Minibinder edits against archaeal translation initiation factor 6

Target, archaeal translation initiation factor 6: MNFQRLDLFGTQTIGVYLSTSNEYALVPHNLEEKEINAIEDTLEVKTIKTTVGESNLLGSLTEINSNGIIVSGIATEDEIDTIKENGLNFGVISEKMNTSGNLVLANDKLALTHPDLPKEELEKVEDVLDVEVIRTSISGIKTVGSAAVITNKGILLHPMVRDEKITEISNQLGIKADVGTVNYGMPLIGSGMVANDNGFLVGSRTTGPELGRLEEILYNEEV

Starting minibinder, 65 residues: GKEAVIKQLAVQFNVDPSDVKYDPDTDEAKIETAPGKYVRVPVAVTDAGDVVLMGKLEVIDESEY

In silico complex, binder last:
């Protein structure tokens, strides 16, 4: 499993800018070659350069797994065409609840979603990403994609999640679950990093203990 | 500060800082994402000063901007 520290645009909130599966990552156009290389080498992916709603917020506005991609309804037709050229199943979340990457946190089998996501949008998530969906919040945060990061092996949760909820999530997902931080104590883990089964990227202030916790929870299948 | 939050949001939304309005009392941002197109979103600012979107991105009219 690989890792690197990476800041983007002078900030550590790299999870708002990047969205990744095990094969592809969506990235902003204006990244430097060294940043693209770090992403591709660490995550073992090909990058797709795009915007969503003309913004750089690819992490907040998309969710991707090995089966498909859910994109915010503010995406333009040209952005959709760019994303679809890479052969992924494709769906759009309506404009009313349109931060798709914040609303949905998915691996290849299961997803957590915002508890208020309408049934029709939930069914779209299930179909496009080929997952079972569980409505929940994480430490009171309904935008579950900002409060956690998931792989096919584990989920790292906002540090204020209680033991009972950790156990519940672990049982529902069938993977290891525990709490942690990135970026020197930042609790909004999904906004502060990106991860897939091959590796993770975190901001430059991430400490050695935080790195060890990430590896233990997201990649170590031992209980 | 307020100016640093606006600068980060401008980078996130790929706009000029003059197109971003941020209210630190409500932690709400309003952004002109393209000419005549506006959005509103709640944000959080971390202790390190990093800006994160904390809710839905709502399309709004100019009268609300």
């Amino acid at each position: 499993m690989n890792f690197q520290r990476l800041d983007l645009f002078g900030t550590q909130t790299i999870g708002v800018y990047l969205s990744t599966s095990n094969e592809y990552a969506l990235v902003p156009h204006n990244l430097e070659e060294k940043e693209i290389n770090a992403i591709e080498d660490t995550l073992e992916v090909k990058t797709i350069k795009t915007t969503v709603g003309e913004s750089n917020l690819l992490g907040s506005l998309t969710e991707i797994n090995s089966n498909g991609i859910i994109v915010s309804g503010i995406a333009t037709e040209d952005e959709i065409d760019t994303i679809k050229e890479n052969g992924l199943n494709f769906g759009v979340i309506s404009e009313k609840m349109n931060t798709s990457g914040n609303l949905v946190l998915a691996n290849d089998k299961l997803a957590l979603t915002h508890p208020d996501l309408p049934k029709e949008e939930l069914e779209k998530v299930e179909d496009v990403l080929d997952v079972e969906v569980i409505r929940t919040s994480i430490s009171g945060i309904k935008t579950v994609g900002s409060a956690a990061v998931i792989t096919n092996k584990g989920i790292l949760l906002h540090p204020m999640v209680r033991d009972e909820k950790i156990t519940e999530i672990s049982n529902q997902l069938g993977i290891k679950a525990d709490v942690g931080t990135v970026n020197y104590g930042m609790p909004l883990i999904g906004s502060g990093m990106v991860a897939n089964d091959n590796g993770f990227l975190v901001g430059s202030r991430t400490t050695g203990p935080e790195l060890g916790r990430l590896e233990e929870i997201l990649y170590n299948e031992e209980v | 500060g307020k100016e640093a939050v606006i600068k980060q949001l401008a980078v996130q939304f790929n706009v000029d800082p003059s197109d971003v309005k941020y209210d630190p009392d409500t932690d709400e941002a309003k952004i002109e994402t393209a000419p005549g197109k506006y959005v509103r979103v709640p944000v959080a600012v971390t202790d390190a000063g990093d800006v994160v979107l904390m809710g839905k991105l709502e399309v709004i009219d100019e009268s609300e901007y």

The site is a patch of target loops and helices. From the binder's first helix, Q8 rests on target T11, V11 on target F9, Q12 on target Y17 and L57, and F13 on target L57. The backbones of binder V11 and Q12 hydrogen-bond to target N56, while binder N14 touches target S55 and bonds to the backbone of target E54.

From the binder's strands, T46 meets target M186, D50 target T13, V52 target L188 and S191, and L53 target L57. In the following loop, binder M54 lies on target L188, and binder L57 touches target I74 and T99 while its backbone bonds to target N98.

All structures and binding outcomes here are computed, not measured. Each candidate is made from, and compared with, the best design so far, called the incumbent.

1. Q8G and N14Y together make the binder far inferior to the incumbent in predicted binding. No reliable complex emerges. Glycine removes the side chain resting on target T11 and tends to loosen helices, while tyrosine may be unable to copy asparagine's hydrogen bond to the backbone of target E54. Either edit could be responsible.

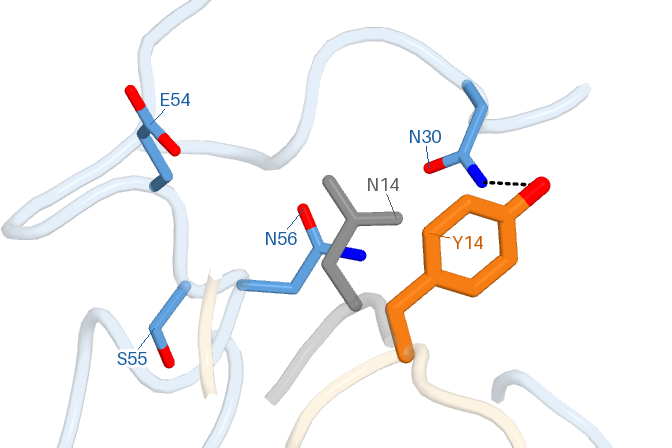
N14Y beside target E54, S55 and N56, with the old side chain gray, the new one orange and target residues blue. Only one of the repeated predictions is pictured each time, with dashes for its possible hydrogen bonds; the text follows the consensus of the predictions, so the two can differ.

2. Carrying Q8F, the binder is predicted to bind far worse than the incumbent. Glutamine lies against target T11, whereas the phenylalanine version finds no dependable placement. A flexible, polar side chain probably suits this small, hydroxyl-bearing neighbour better than a rigid ring does.

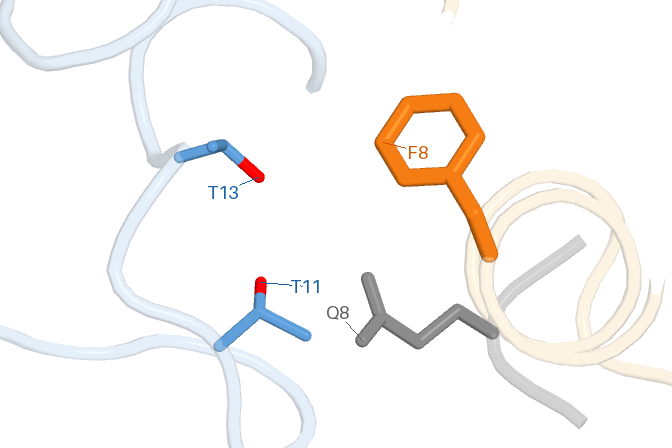
Q8F near target T11 and T13.

3. Given V11A and F13M, predicted binding drops sharply. The binder's position becomes uncertain. Alanine offers target F9 less nonpolar surface than valine, and methionine replaces the flat ring on target L57 with a flexible chain. Both could weaken the helix's packing, but their effects cannot be separated.

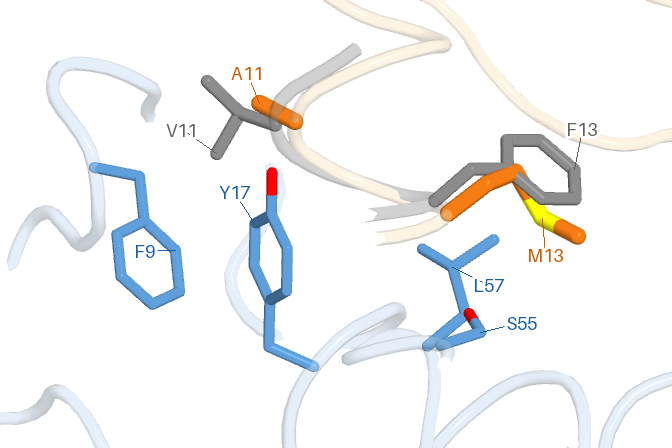
V11A and F13M with target F9, Y17, S55 and L57.

4. In terms of modelled binding, F13R leaves the binder far inferior to the incumbent. No convincing bound arrangement remains. Phenylalanine covers the nonpolar side chain of target L57, and arginine presumably brings a charge to a place where shedding water is costly.

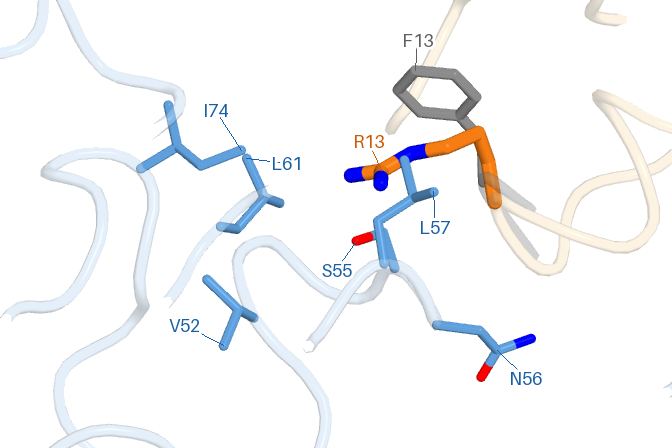
F13R laid onto the incumbent's pose, near target S55, N56, L57 and L61.

5. With F13P, the binder is expected to bind much worse than the incumbent. It cannot be placed with confidence. Proline removes the aromatic ring from target L57 and lacks the backbone NH used in helical hydrogen bonding, so it may also distort the turn that bonds to target N56.

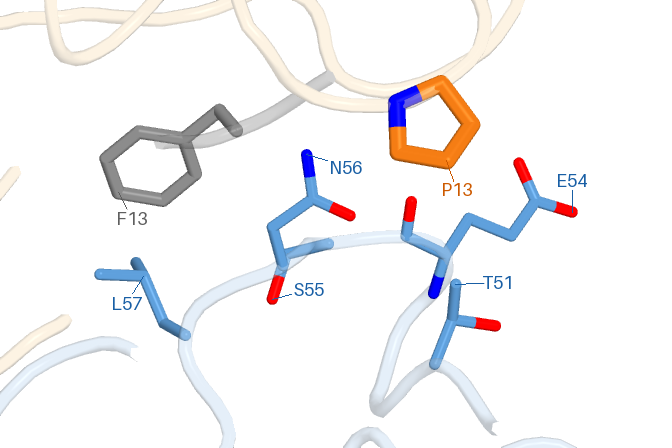
F13P superimposed on the incumbent's pose, beside target E54, S55, N56 and L57.

6. With V11L and L57T, computed binding falls steeply. The candidate has no well-defined docking position. Leucine adds bulk beside target F9, while threonine puts a shorter, more polar side chain where the binder's loop meets target I74 and T99. Crowding, lost packing or both could explain the result.

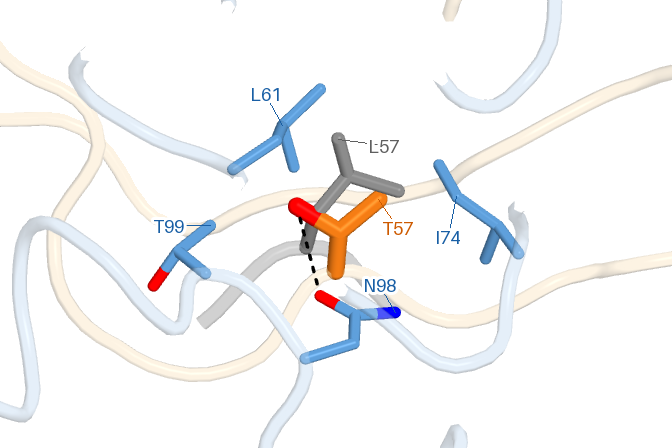
Binder L57T among target L61, I74, N98 and T99.

7. A4K and V52I make the binder superior to the incumbent in predicted binding. Binder I52 keeps valine's contacts with target L188 and S191 and also reaches target T13 and M186, while binder D50 gains a contact with target T11. Binder position 4 has no lasting contact as either alanine or lysine. Isoleucine's extra carbon filling spare room is therefore the likelier explanation, although neither edit is tested alone. Both carry forward in the new incumbent.

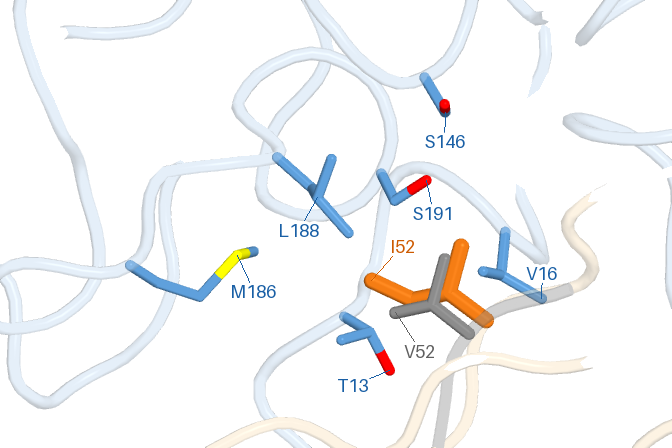
Binder V52I among target T13, M186, L188 and S191.

8. Carrying Q12H, the binder is predicted to bind far worse than the incumbent. In the incumbent, this glutamine touches target V16, Y17 and L57. Histidine keeps the last two and the backbone bond to target N56, and adds hydrogen bonds to target Y17 and S55. However, it loses target V16, and binder D50 loses both its contact with target T11 and a hydrogen bond to the backbone of target Q12. These losses may outweigh the new bonds, though the contacts do not clearly explain so large a drop.

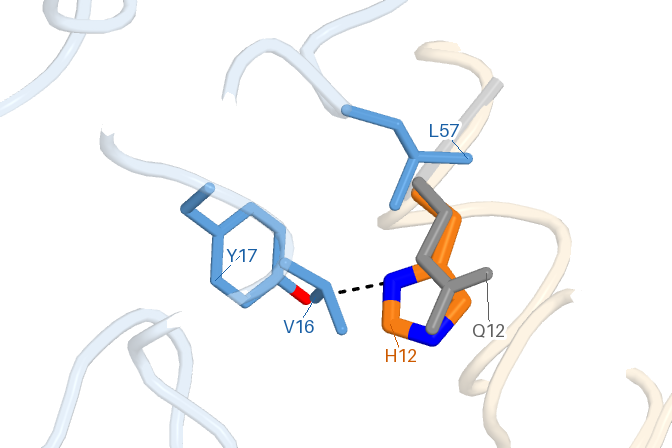
Binder Q12H with target V16, Y17 and L57.

9. Given L57Y, expected binding drops a long way. The incumbent's leucine sits against target N98 and T99, with its backbone bonded to the former. With tyrosine, no trustworthy complex forms. The long, rigid ring may not fit while the loop holds that backbone bond.

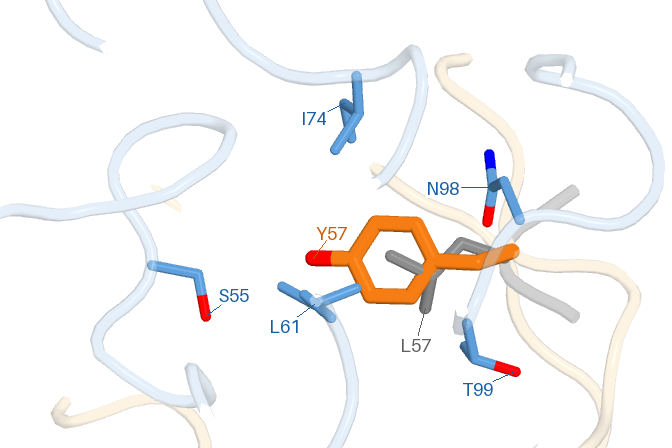
Binder L57Y near target L61, I74, N98 and T99.

10. In computed binding, D50L and L57I make the binder far inferior to the incumbent. Binder L50 still touches target T13, but leaves target T11 and cannot make aspartate's hydrogen bond to the backbone of target Q12. Binder I57 retains target T99 and the backbone bond to target N98, but no longer packs against the latter. Elsewhere, binder N14 loses its bond to target E54, binder T46 leaves target M186, and binder I52 leaves target T13. The whole interface seems to loosen, and either edit could be the cause.

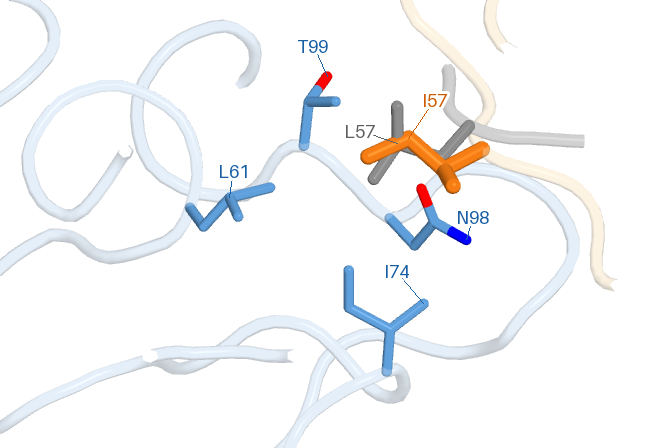
Binder L57I beside target L61, I74, N98 and T99.

11. With L57Q, the binder is modelled as binding far worse than the incumbent. Its placement is unresolved. Glutamine is close to leucine in size but ends in a polar amide, suggesting that nonpolar character matters alongside shape next to target N98 and T99.

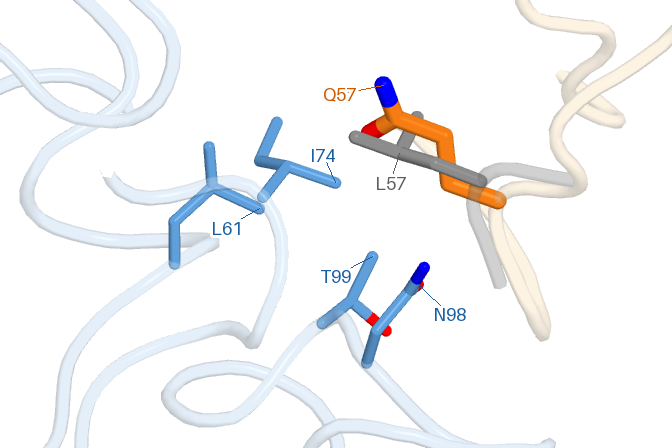
Binder L57Q overlaid on the incumbent's pose, with target L61, I74, N98 and T99.

12. Given M54Q, predicted binding falls sharply. Methionine lies on target L188, whereas glutamine only grazes target T99 and T143. Binder D50 also loses touch with target T11. The two side chains are similar in length, so the likely problem is that an amide is a poor partner for leucine's hydrocarbon surface.

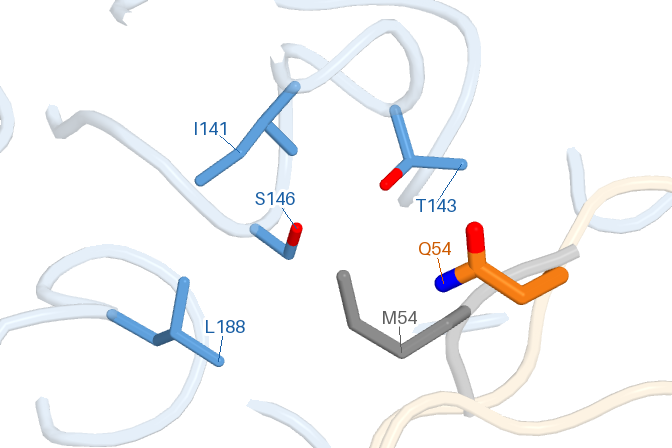
M54Q near target I141, T143 and L188.

13. Q8H makes the binder inferior to the incumbent in predicted binding. Histidine keeps the contact with target T11, but binder L53 comes away from target L57. A small polar ring may stand in for glutamine better than phenylalanine does, while still shifting how the binder sits.

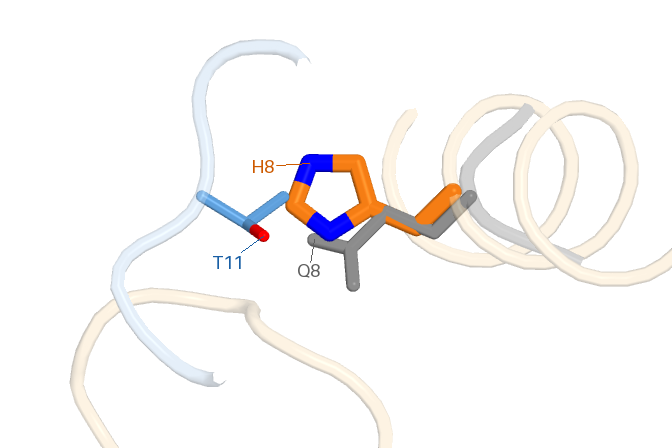
Q8H beside target T11.

14. Carrying Q8Y, the binder is expected to bind far worse than the incumbent. No credible bound structure results. Tyrosine fares like phenylalanine despite its hydroxyl, suggesting that the space beside target T11 accommodates large rings poorly.

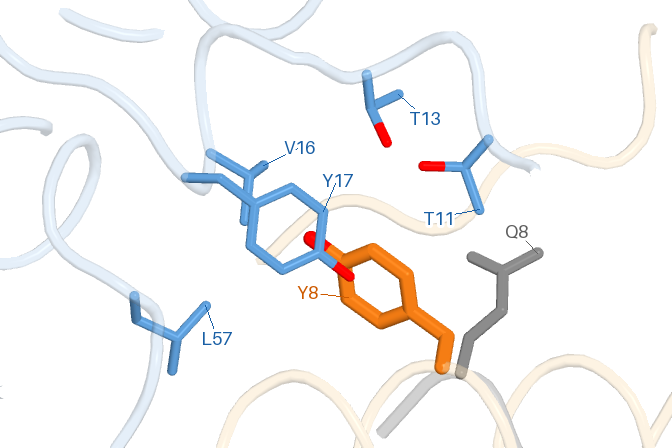
Q8Y laid onto the incumbent's pose, near target T11, T13, V16 and Y17.

15. With L53F, modelled binding drops steeply. Binder L53 touches target L57 and uses its backbone to bond to target N102, but the phenylalanine version has no reliable placement. Both side chains are hydrophobic, so size or shape is the probable difficulty.

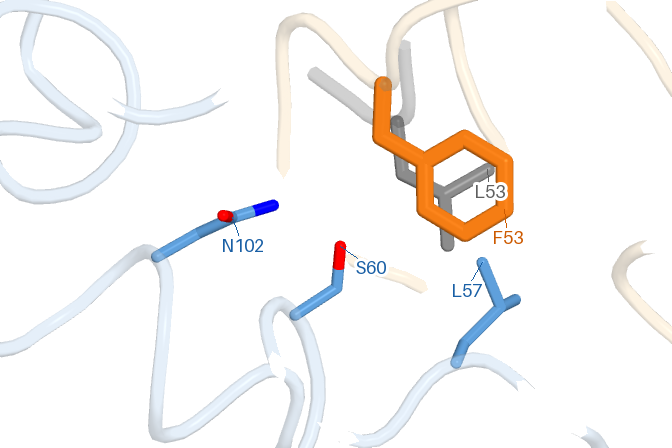
L53F with target L57, S60 and N102.

16. In terms of predicted binding, F13Y leaves the binder far inferior to the incumbent. Adding just a hydroxyl to the ring that covers target L57 makes the bound arrangement uncertain. That group may lack room or a hydrogen-bond partner. Together with the other substitutions here, this points to a close, nonpolar fit for phenylalanine.

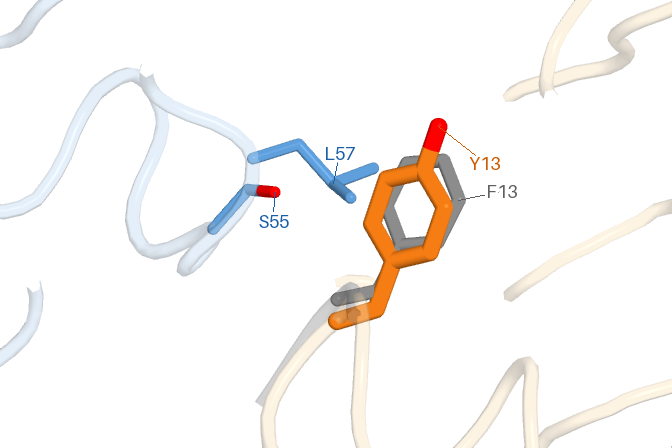
F13Y beside target S55 and L57.

17. Carrying K56F, the binder is predicted to bind far better than the incumbent. Lysine lies against target K96, pairing two positive side chains. Phenylalanine instead settles against target M97, L103 and H114. The gain plausibly comes from covering this largely nonpolar patch, perhaps helped by removing charge repulsion. K56F carries forward, and this candidate becomes the incumbent.

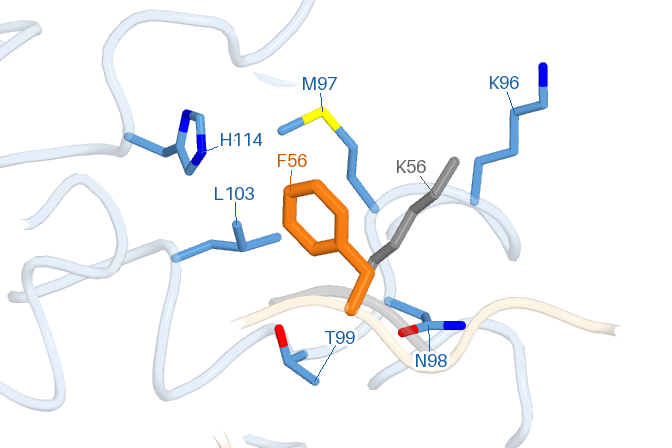
K56F among target K96, M97, L103 and H114.

18. Given L53F, now alongside binder F56, computed binding drops below the incumbent's. The ring keeps the contact with target L57 and reaches target S60 and T99, but the backbone bond to target N102 disappears. Binder Q12 also leaves target V16, and binder L57 stops packing against target N98. Consistent with candidate 15, the larger side chain appears to disturb the surrounding fit.

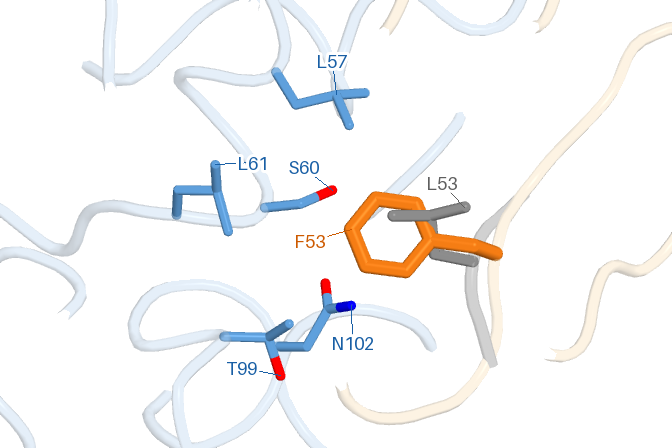
L53F near target L57, S60, T99 and N102.

The best design overall is candidate 17, which carries A4K, V52I and K56F and is predicted to bind far better than the start, with a confidently modelled interface: GKEKVIKQLAVQFNVDPSDVKYDPDTDEAKIETAPGKYVRVPVAVTDAGDVILMGFLEVIDESEY

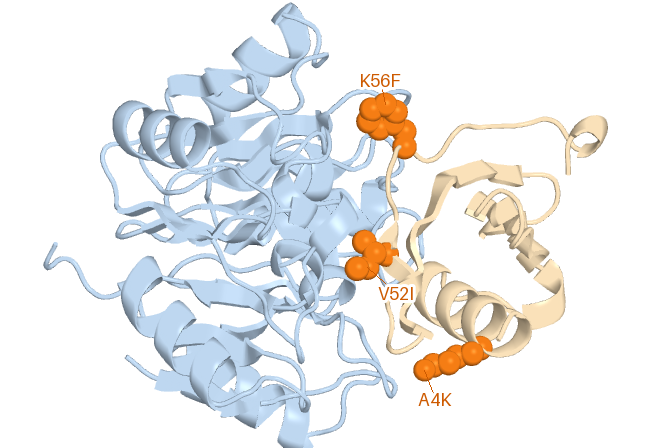
The final complex, with the target pale blue, the binder pale orange and the side chains changed by A4K, V52I and K56F as orange spheres.

Against this target, the predictions favor closely fitted nonpolar side chains. The clearest gain is phenylalanine at binder position 56, facing target M97, L103 and H114. Isoleucine at binder position 52 spans target T13, M186, L188 and S191, although its benefit is seen only together with A4K. Binder F13 and L53 are preferred against target L57, binder M54 against target L188, and binder L57 beside target N98. Binder V11 adds packing on target F9 and Y17, and binder T46 on target M186.

Around that packing, the predictions favor keeping glutamine at binder positions 8 and 12. Binder N14 and D50 bond to the target's backbone and appear worth retaining, though each is changed only in a paired edit. The binder's own backbone supplies further hydrogen bonds, from V11 and Q12 to target N56, L53 to target N102, G55 to target T99 and L57 to target N98.

The predictions disfavor rings at binder positions 8, 12, 53 and 57, polar replacements at 54 and 57, and a charge, proline or added hydroxyl at 13. Extra bulk appears to help where it reaches uncovered nonpolar surface without displacing the contacts around it.